# An antibody interface with a PqqD family protein

A small protein whose surface mixes hydrophobic and charged side chains poses a double problem: a binder must shield nonpolar surface from water while leaving no buried polar group without a partner. The target here is a PqqD family protein from Xanthomonadales, and the binder is an antibody Fv. All structures and effects on binding described below are computed predictions, not laboratory measurements.

Target sequence: MTASATKITLASRVRPSASALIQPTGDEAIVLDITGERYYGLNEVGARLWALLISNPLLEDAHHRLLDEYTVTASDLERDLITIVDHLAEAGLVSVD

Starting Fv: VH: QVQLVQSGAEVKKPGSSVKVSCKASGGTLRNLIISWVRQAPGQGLEWMGWIIPIFGITNYAQKFQGRVIITADESSNTAYMELNSLKSEDTAVYYCAKHPFRNYKFIRDLGSGYFDIWGQGTMVTVSS VL: DIVLTQTPLSLPVSLGDQASISCRSSQSQLNRRRRHYYHWYLQKPGQSPKLLIYKASNRASGVPDRFSGSGSGTDFTLKISRVEAEDLGVYFCSQDRGISSYTFGAGTKLELK

Predicted structure:
């Protein structure tokens, strides 16, 4: 993990780590970080975000897709997405560029 | 603050089984990660396994695989550890302990590796 | 198989002494990308173990600042700057490898001379 503080925005590209394996469990998911040997639980929104980022790493595109899928304001969703990406990056589960 | 209260001491014969309970208070068991650790008299600590109740997942130390069963009952807010085919070497204090549970808005860390809250311990004596 | 070797196994002290306890892991060849965390516990006579230090150097809630942890790789140290009577007991280091296993050292008994 670099020491550089990266500000996450909707323009960020977010890529799930190659060392992270996901197993769906209903609408939620378990992520195994093979490198760190840690389990993480993702709730329904987190699991959906993960799936969207696998196919397209641009956070803005995931934001657009999730606005169509959930009853939420654009600004609230933006704040939530930045928060979850920040936590995923802190856990080493995604890279941000 | 979560507290973990264990069942009382037991005396068992070799070849029998024991089931120790660990009742949570101040928190919901479903949201905890519980490990079992034992300590033979005058000896150190030995990890036996853990359970993640929300996903129904268990993991057992290799030494105990096939003899230990760790379960959780949400209705009673209680975790259990059952150890089968007891031997005199199984005489020990058995502890349940919880892992820290970091619950972010969308992510739960399910595999933290330190034990921040411990039960009081249950002495199990195996003697003929 | 990971073995944690604590030294010393017994540490006699006078109140007010500095104390230092070492913990060494047998796995010096571990994957460099793995996060292996080391923790310290104190078990006072007749009590359950209690967390002192997590992730090598972080003090648990309520732990006095006379306790400090340090180290990297396979060599870790717990220091007590001025031993008090309440610090007496057995100190265990542990290594956490996440979902794989949790290993404890054999313990170091801190006791009065």
């Amino acid at each position: 993990m670099t020491a550089s503080a990266t500000k996450i925005t909707l323009a960020s590209r977010v890529r799930p780590s190659a060392s992270a394996l996901i197993q769906p469990t209903g609408d939620e998911a378990i992520v195994l970080d093979i490198t760190g040997e840690r389990y993480y639980g993702l709730n329904e929104v987190g699991a959906r975000l993960w799936a969207l980022l696998i196919s397209n790493p641009l956070l803005e595109d995931a934001h657009h897709r999730l606005l169509d899928e959930y009853t939420v304001t654009a600004s609230d969703l933006e704040r939530d997405l930045i928060t979850i990406v920040d936590h995923l990056a802190e856990a080493g589960l995604v890279s941000v560029d | 603050q979560v507290q973990l209260v264990q069942s009382g001491a037991e005396v068992k014969k070799p070849g029998s089984s024991v089931k120790v309970s660990c009742k949570a208070s101040g928190g919901t068991l479903r949201n905890l990660i519980i490990s079992w650790v034992r300590q033979a008299p005058g000896q150190g600590l030995e990890w036996m396994g853990w359970i993640i109740p929300i996903f129904g997942i268990t993991n057992y130390a290799q030494k105990f695989q096939g003899r230990v069963i760790i379960t959780a009952d949400e209705s009673s807010n209680t975790a259990y550890m059952e150890l089968n085919s007891l031997k005199s070497e199984d005489t020990a204090v058995y502890y349940c302990a919880k892992h820290p549970f970091r619950n972010y808005k969308f992510i739960r860390d399910l595999g933290s590796g330190y034990f921040d809250i411990w039960g009081q311990g249950t002495m199990v004596t195996v003697s003929s | 198989d990971i073995v944690l070797t604590q030294t010393p196994l017994s540490l006699p002290v006078s109140l007010g002494d500095q104390a230092s306890i070492s913990c060494r892991s047998s796995q010096s060849q571990l994957n460099r990308r793995r996060r292996h965390y080391y923790h310290w516990y104190l078990q006072k006579p007749g009590q359950s173990p209690k967390l002192l230090i997590y992730k090598a150097s972080n003090r648990a809630s309520g732990v006095p600042d006379r306790f400090s942890g340090s180290g990297s790789g396979t060599d870790f140290t717990l220091k007590i700057s001025r031993v008090e009577a309440e610090d007496l007991g057995v100190y265990f280091c542990s290594q956490d490898r996440g979902i794989s296993s949790y290993t404890f050292g054999a313990g170091t008994k801190l006791e009065l001379k």

Numbering runs sequentially along each chain. Each variant is made from, and compared with, the parent sequence, meaning the best design up to that point.

## The light-chain loops and CDR-H3

Light-chain R35K+D96N is predicted to be a regression from the parent sequence. The mutations keep a positive charge in CDR-L1 and remove a negative one from CDR-L3. Neither design can be placed reliably on the target, so contacts offer no explanation.

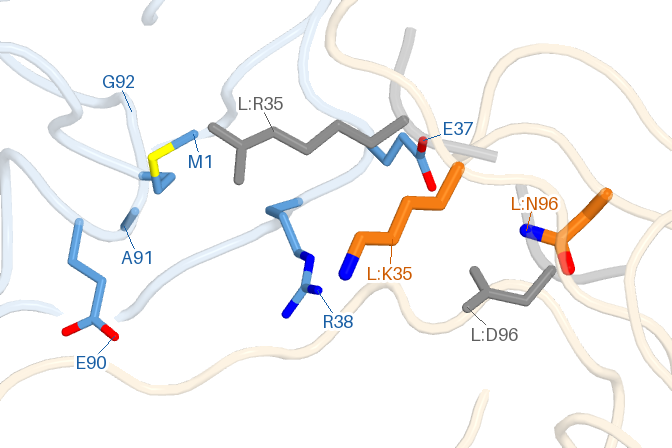
Light-chain R35K+D96N with target E37, R38 and E90, showing old side chains in gray, new ones in orange and target residues in blue. Dashes in these pictures mark polar contacts in a single prediction; the discussion ignores those that don't recur across predictions.

Heavy-chain F106W+I107F renders the binder far more potent in the prediction and is carried forward. A defined pose emerges: in CDR-H3, W106 forms a backbone hydrogen bond with target N43 and lies against target V45, L77, D80, L81 and I84. Its neighbour F107 meets target Y40, L42, I84, H87, L88 and L93. Larger aromatics plausibly fill this mostly hydrophobic, helical surface better, although their contributions cannot be separated.

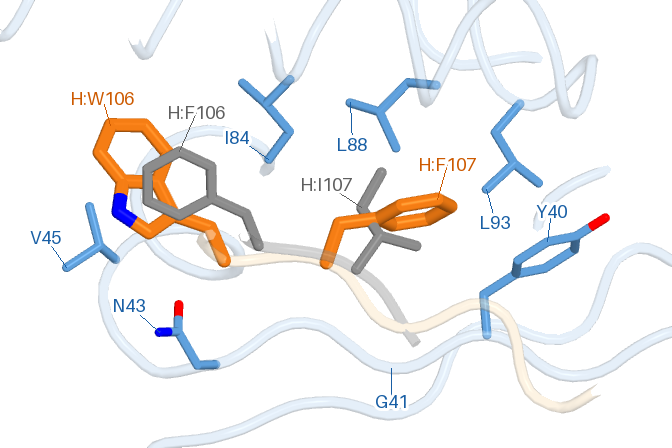
Heavy-chain F106W+I107F with target Y40, N43, V45, I84 and L88.

Provided heavy-chain S112Y + light-chain R33N is present, the modelled hold stays about the same, and the parent sequence stands. Heavy-chain Y112 rests against target R38, which serine only grazed, and light-chain N33 keeps the contact with target T35. Light-chain I99 loses its packing against target E37 and R38, perhaps cancelling any gain.

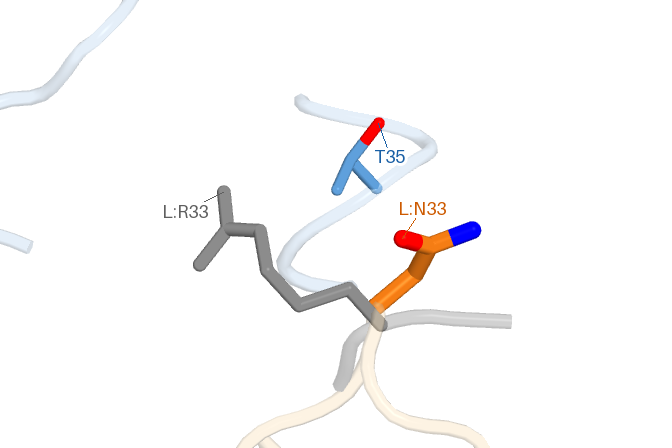
Light-chain R33N beside target T35.

With heavy-chain Y104G + light-chain R34G, the binder is expected to bind far less tightly. The tyrosine lay against target H87 and the arginine formed a salt bridge with target E37, whereas neither glycine keeps a stable contact. Added loop flexibility may compound the loss.

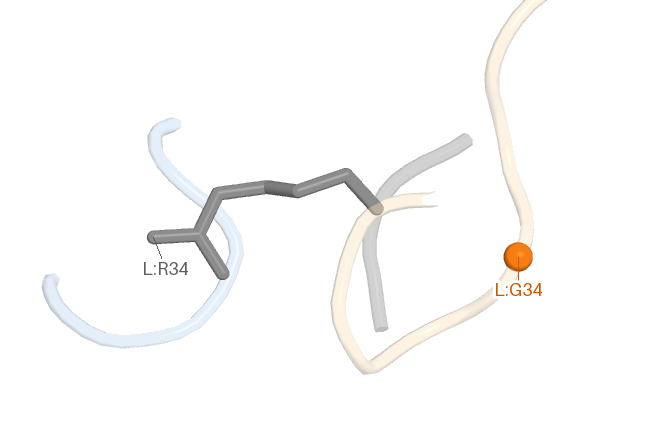
Light-chain R34G, with the old binder laid onto the new pose and no target residue close enough to draw.

## The target's strands

Introduced into the binder, heavy-chain S112D + light-chain I99T improves predicted affinity, and both mutations enter the parent sequence. Heavy-chain D112 turns a glancing contact with target R38 into a salt bridge. Light-chain T99 gives up packing against target E37 and R38 but stays against Y39 and adds a hydrogen bond to the E37 backbone. Either new polar interaction could account for the gain.

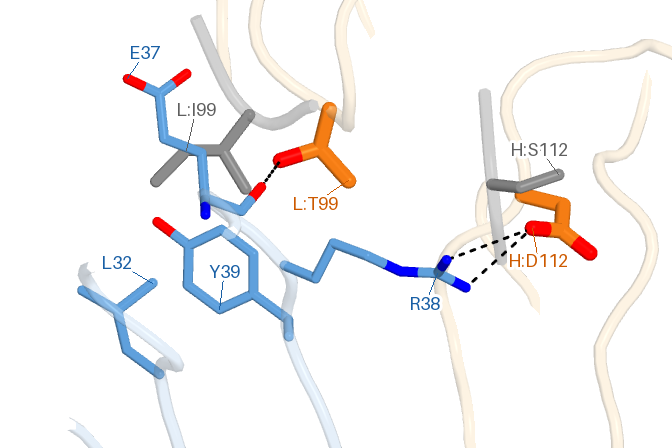
Heavy-chain S112D + light-chain I99T with target E37, R38 and Y39.

Heavy-chain F55H+P100H is a computed improvement on the parent sequence and is retained. In CDR-H2, H55 keeps phenylalanine's contacts with target T25 and I30, loses those with A29 and G41, and hydrogen-bonds to T25. A polar ring may suit that hydroxyl better. Heavy-chain position 100 has no lasting target contact before or after, though an indirect effect is possible.

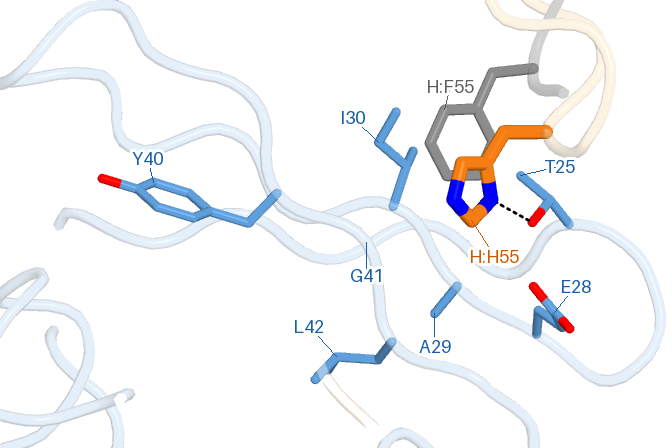
Heavy-chain F55H with target T25, A29, I30 and G41.

## The helical surface and the acidic side chains

Heavy-chain W106F+F107I renders the binder less potent in the model. Heavy-chain F106 keeps the backbone bond to target N43 but falls short of L77 and L81, while heavy-chain I107 gains target L42 and loses I84 and L93. Restoring the starting residues appears to leave the hydrophobic surface underfilled.

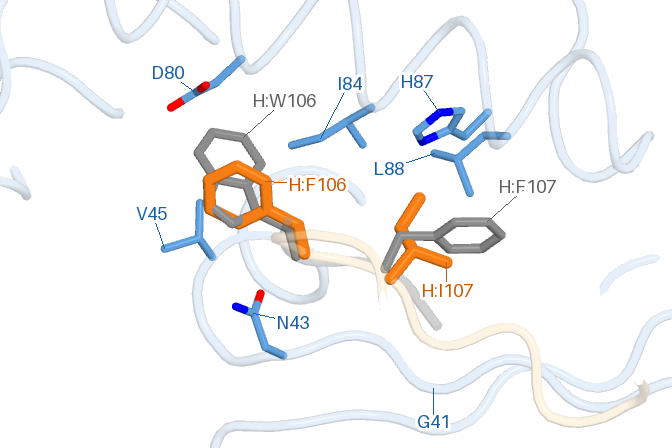
Heavy-chain W106F+F107I with target N43, V45, I84, H87 and L88.

When light-chain R97G+G98S is present, the binder's hold is predicted to loosen. Glycine removes the arginine's salt bridge to target E37, and the new serine merely brushes that glutamate. The lost charge pair is a likely cause, although hydrogen bonds to target Y39 and Y40 also disappear.

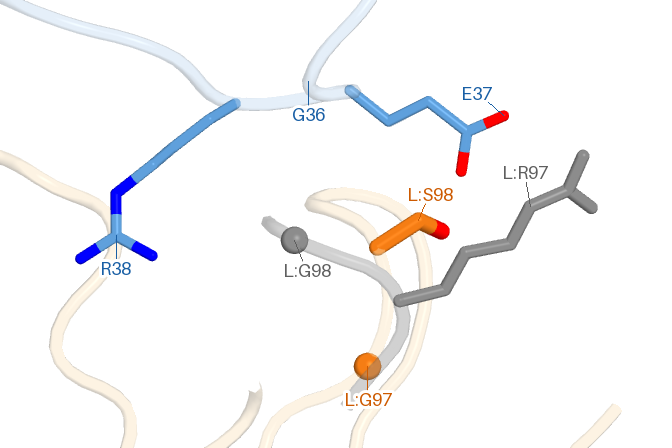
Light-chain R97G+G98S with target G36, E37 and R38.

With heavy-chain H55F+W106F, binding is expected to be far weaker. The first mutation forfeits the hydrogen bond to target T25, and the second again withdraws from target L77 and L81. Heavy-chain R108 also loses its salt bridge to target E28, so the penalty may have several sources.

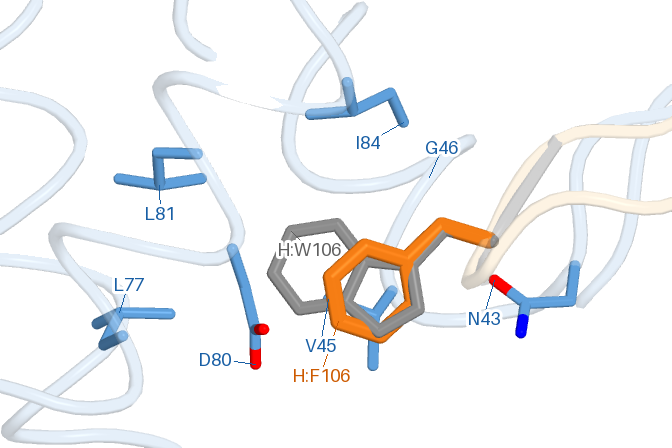
Heavy-chain W106F with target V45, L77, L81 and I84.

Introducing heavy-chain R108H + light-chain R34S severely compromises predicted affinity. Heavy-chain H108 preserves the backbone bond to target G41 but not the salt bridge to E28. Light-chain S34 loses both the salt bridge to target E37 and a hydrogen bond to the T35 backbone. These acidic sites seem to prefer long, positively charged partners.

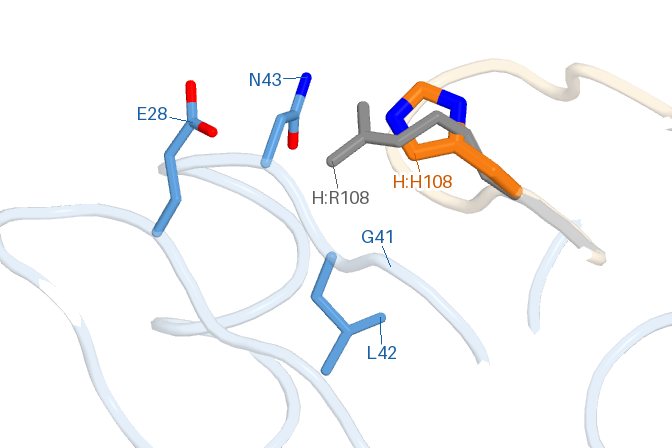
Heavy-chain R108H with target E28 and G41.

Heavy-chain R108Y + light-chain T99W is a large predicted regression from the parent sequence. Tyrosine replaces the salt bridge to target E28 with a hydrogen bond. Tryptophan spreads over target D33, I34, E37, R38 and Y39 but lacks threonine's bond to the Y39 backbone. Broader contact apparently fails to repay these polar losses.

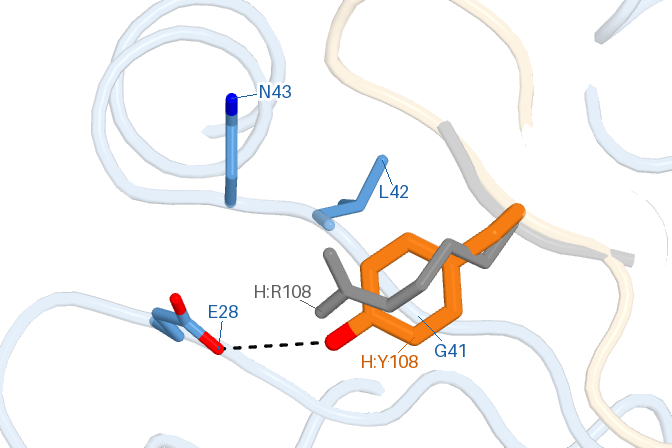
Heavy-chain R108Y with target E28, G41 and N43.

Heavy-chain W106T + light-chain R34L renders the binder far less potent, as modelled. Threonine retains target N43 and I84 but abandons V45, L77, D80 and L81. Leucine cannot reproduce arginine's bonds to target T35 and E37. Hydrophobic burial and charge pairing are lost together, and either could dominate.

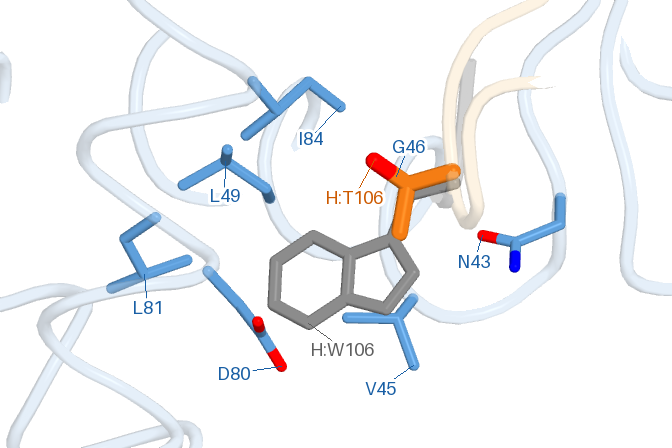
Heavy-chain W106T with target N43, V45, L81 and I84.

## The strand from target R38 to G41

With heavy-chain L110S + light-chain R97N present, the computed hold loosens greatly. Heavy-chain S110 adds a hydrogen bond to the backbone of target Y39 but loses leucine's contact with Y40. Light-chain N97 gives up the salt bridge to target E37. Both replacements of this arginine thus accompany weaker predicted binding, although neither is isolated.

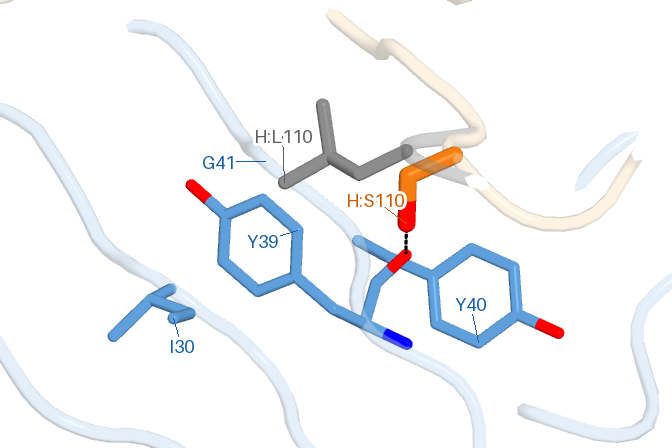
Heavy-chain L110S with target Y39, Y40 and G41.

With heavy-chain R108Y+D109S, the binder is expected to bind much less tightly. The backbone bond to target G41 and the contact with Y40 survive, but the mutated positions lose their salt bridges to target E28 and R38, respectively. A new bridge from light-chain D96 to target R38 does not rescue the variant, suggesting that the placement of charges matters.

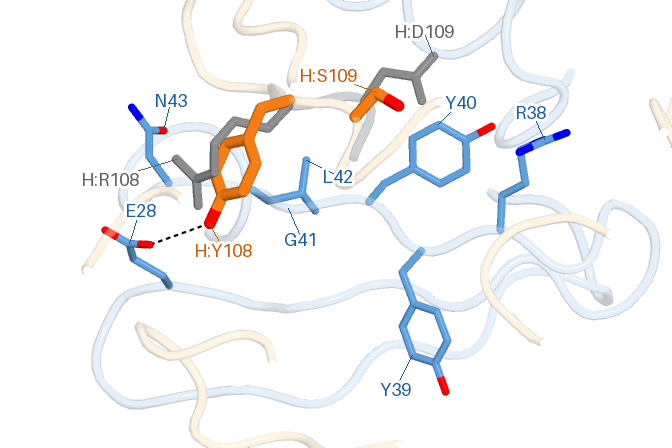
Heavy-chain R108Y+D109S with target E28, R38, Y40 and G41.

Introduced together, heavy-chain G111L + light-chain S100K compromise predicted affinity. Lysine gains a salt bridge to target E37, but leucine loses glycine's backbone hydrogen bond to target R38. Light-chain R34 comes close to that like-charged arginine, and light-chain hydrogen bonds to target Y39 and Y40 vanish. These disturbances probably outweigh the new bridge.

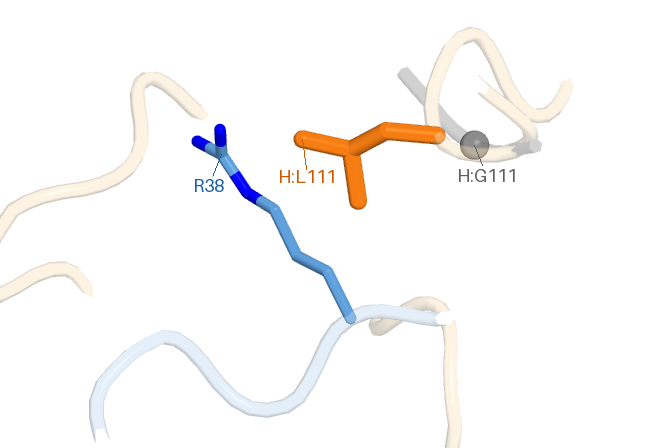
Heavy-chain G111L beside target R38.

Heavy-chain L110Y+D112S is a predicted improvement and becomes the parent sequence. Heavy-chain Y110 keeps the backbone bond to target Y39 and extends leucine's coverage of Y39 and Y40 to G41. The return to serine surrenders a salt bridge to target R38, which is therefore dispensable here, perhaps because heavy-chain D109 still pairs with that arginine. The aromatic ring is a plausible but unproven source of the gain.

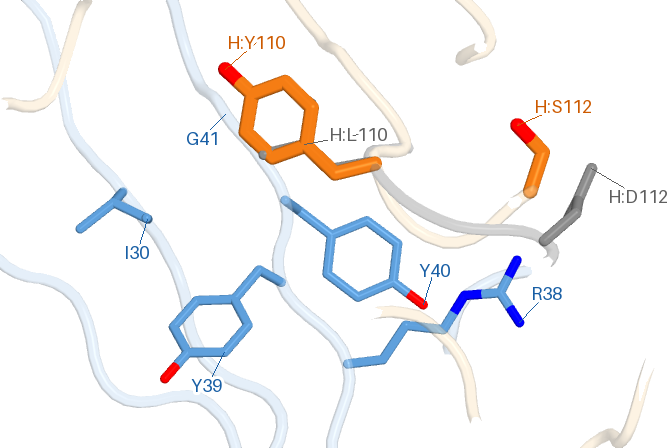
Heavy-chain L110Y+D112S with target R38, Y39, Y40 and G41.

## CDR-L1 and the centre of CDR-H3

Heavy-chain W106Y + light-chain R33N leaves predicted potency about the same, and the parent sequence is kept. Tyrosine misses target L77 and L81 but, unlike phenylalanine, hydrogen-bonds to D80, which may compensate. Light-chain N33 loses arginine's contacts with target S19, D33, T35 and G92, so these may contribute less than their appearance suggests.

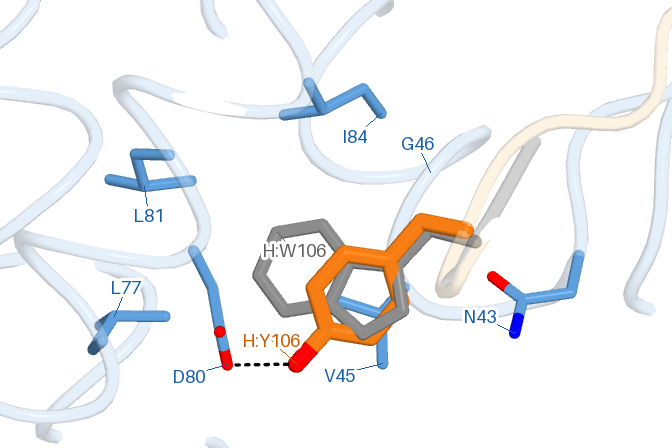
Heavy-chain W106Y with target N43, L77, D80 and L81.

Provided heavy-chain R108T + light-chain R33E is present, the hold is expected to loosen. Threonine keeps the backbone bond to target G41 but loses the salt bridge to E28. Glutamate makes no stable contact and may be repelled by target D33, the former arginine's partner. Since removing light-chain R33 is tolerated in other variants, the loss of heavy-chain R108 or the charge reversal itself is the likelier cause.

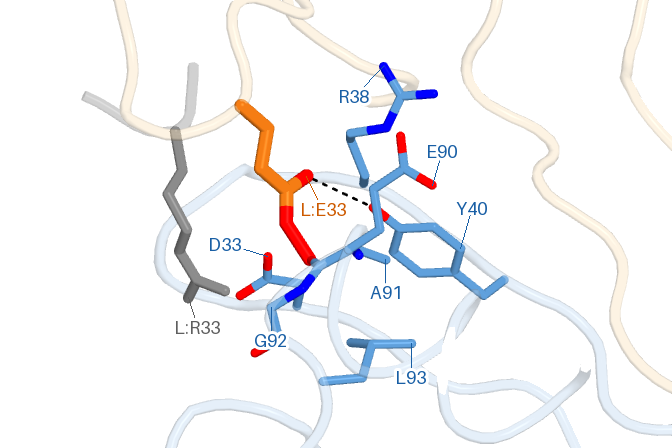
Light-chain R33E with target D33, R38 and G92.

## The interface as a whole

The best design carries heavy-chain F55H+P100H+F106W+I107F+L110Y and light-chain I99T. It is predicted to bind far better than the starting Fv, through a confidently modelled interface.

Its sequence is: VH: QVQLVQSGAEVKKPGSSVKVSCKASGGTLRNLIISWVRQAPGQGLEWMGWIIPIHGITNYAQKFQGRVIITADESSNTAYMELNSLKSEDTAVYYCAKHHFRNYKWFRDYGSGYFDIWGQGTMVTVSS VL: DIVLTQTPLSLPVSLGDQASISCRSSQSQLNRRRRHYYHWYLQKPGQSPKLLIYKASNRASGVPDRFSGSGSGTDFTLKISRVEAEDLGVYFCSQDRGTSSYTFGAGTKLELK

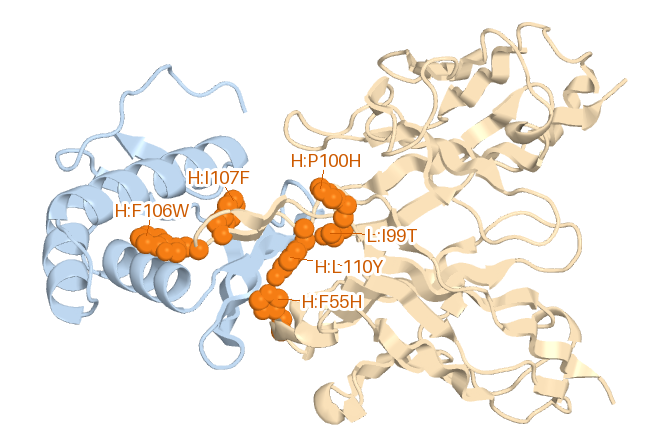
The whole final complex, with the target in pale blue, the binder in pale orange and side chains that differ from the start as orange spheres.

The predictions favor a CDR-H3 that presents large aromatics to the target's helices: tryptophan at heavy-chain 106, with tyrosine a possible alternative, and phenylalanine at 107. The same loop bonds through its backbone to target Y39, G41 and N43. Along this stretch, the favored heavy-chain side chains are R108 opposite target E28, D109 opposite target R38, and Y110 across target Y39 to G41.

Around this core, the predictions favor hydrogen-bonding residues at heavy-chain 55 and light-chain 99, heavy-chain Y104 against target H87, and light-chain R34 and R97 facing target E37. They disfavor small or aliphatic replacements for the central aromatics, removal of the charges that pair with target E28 and E37, and added bulk at heavy-chain 111 or light-chain 99. Because every variant combines mutations, these preferences are better supported as a pattern than at any single position.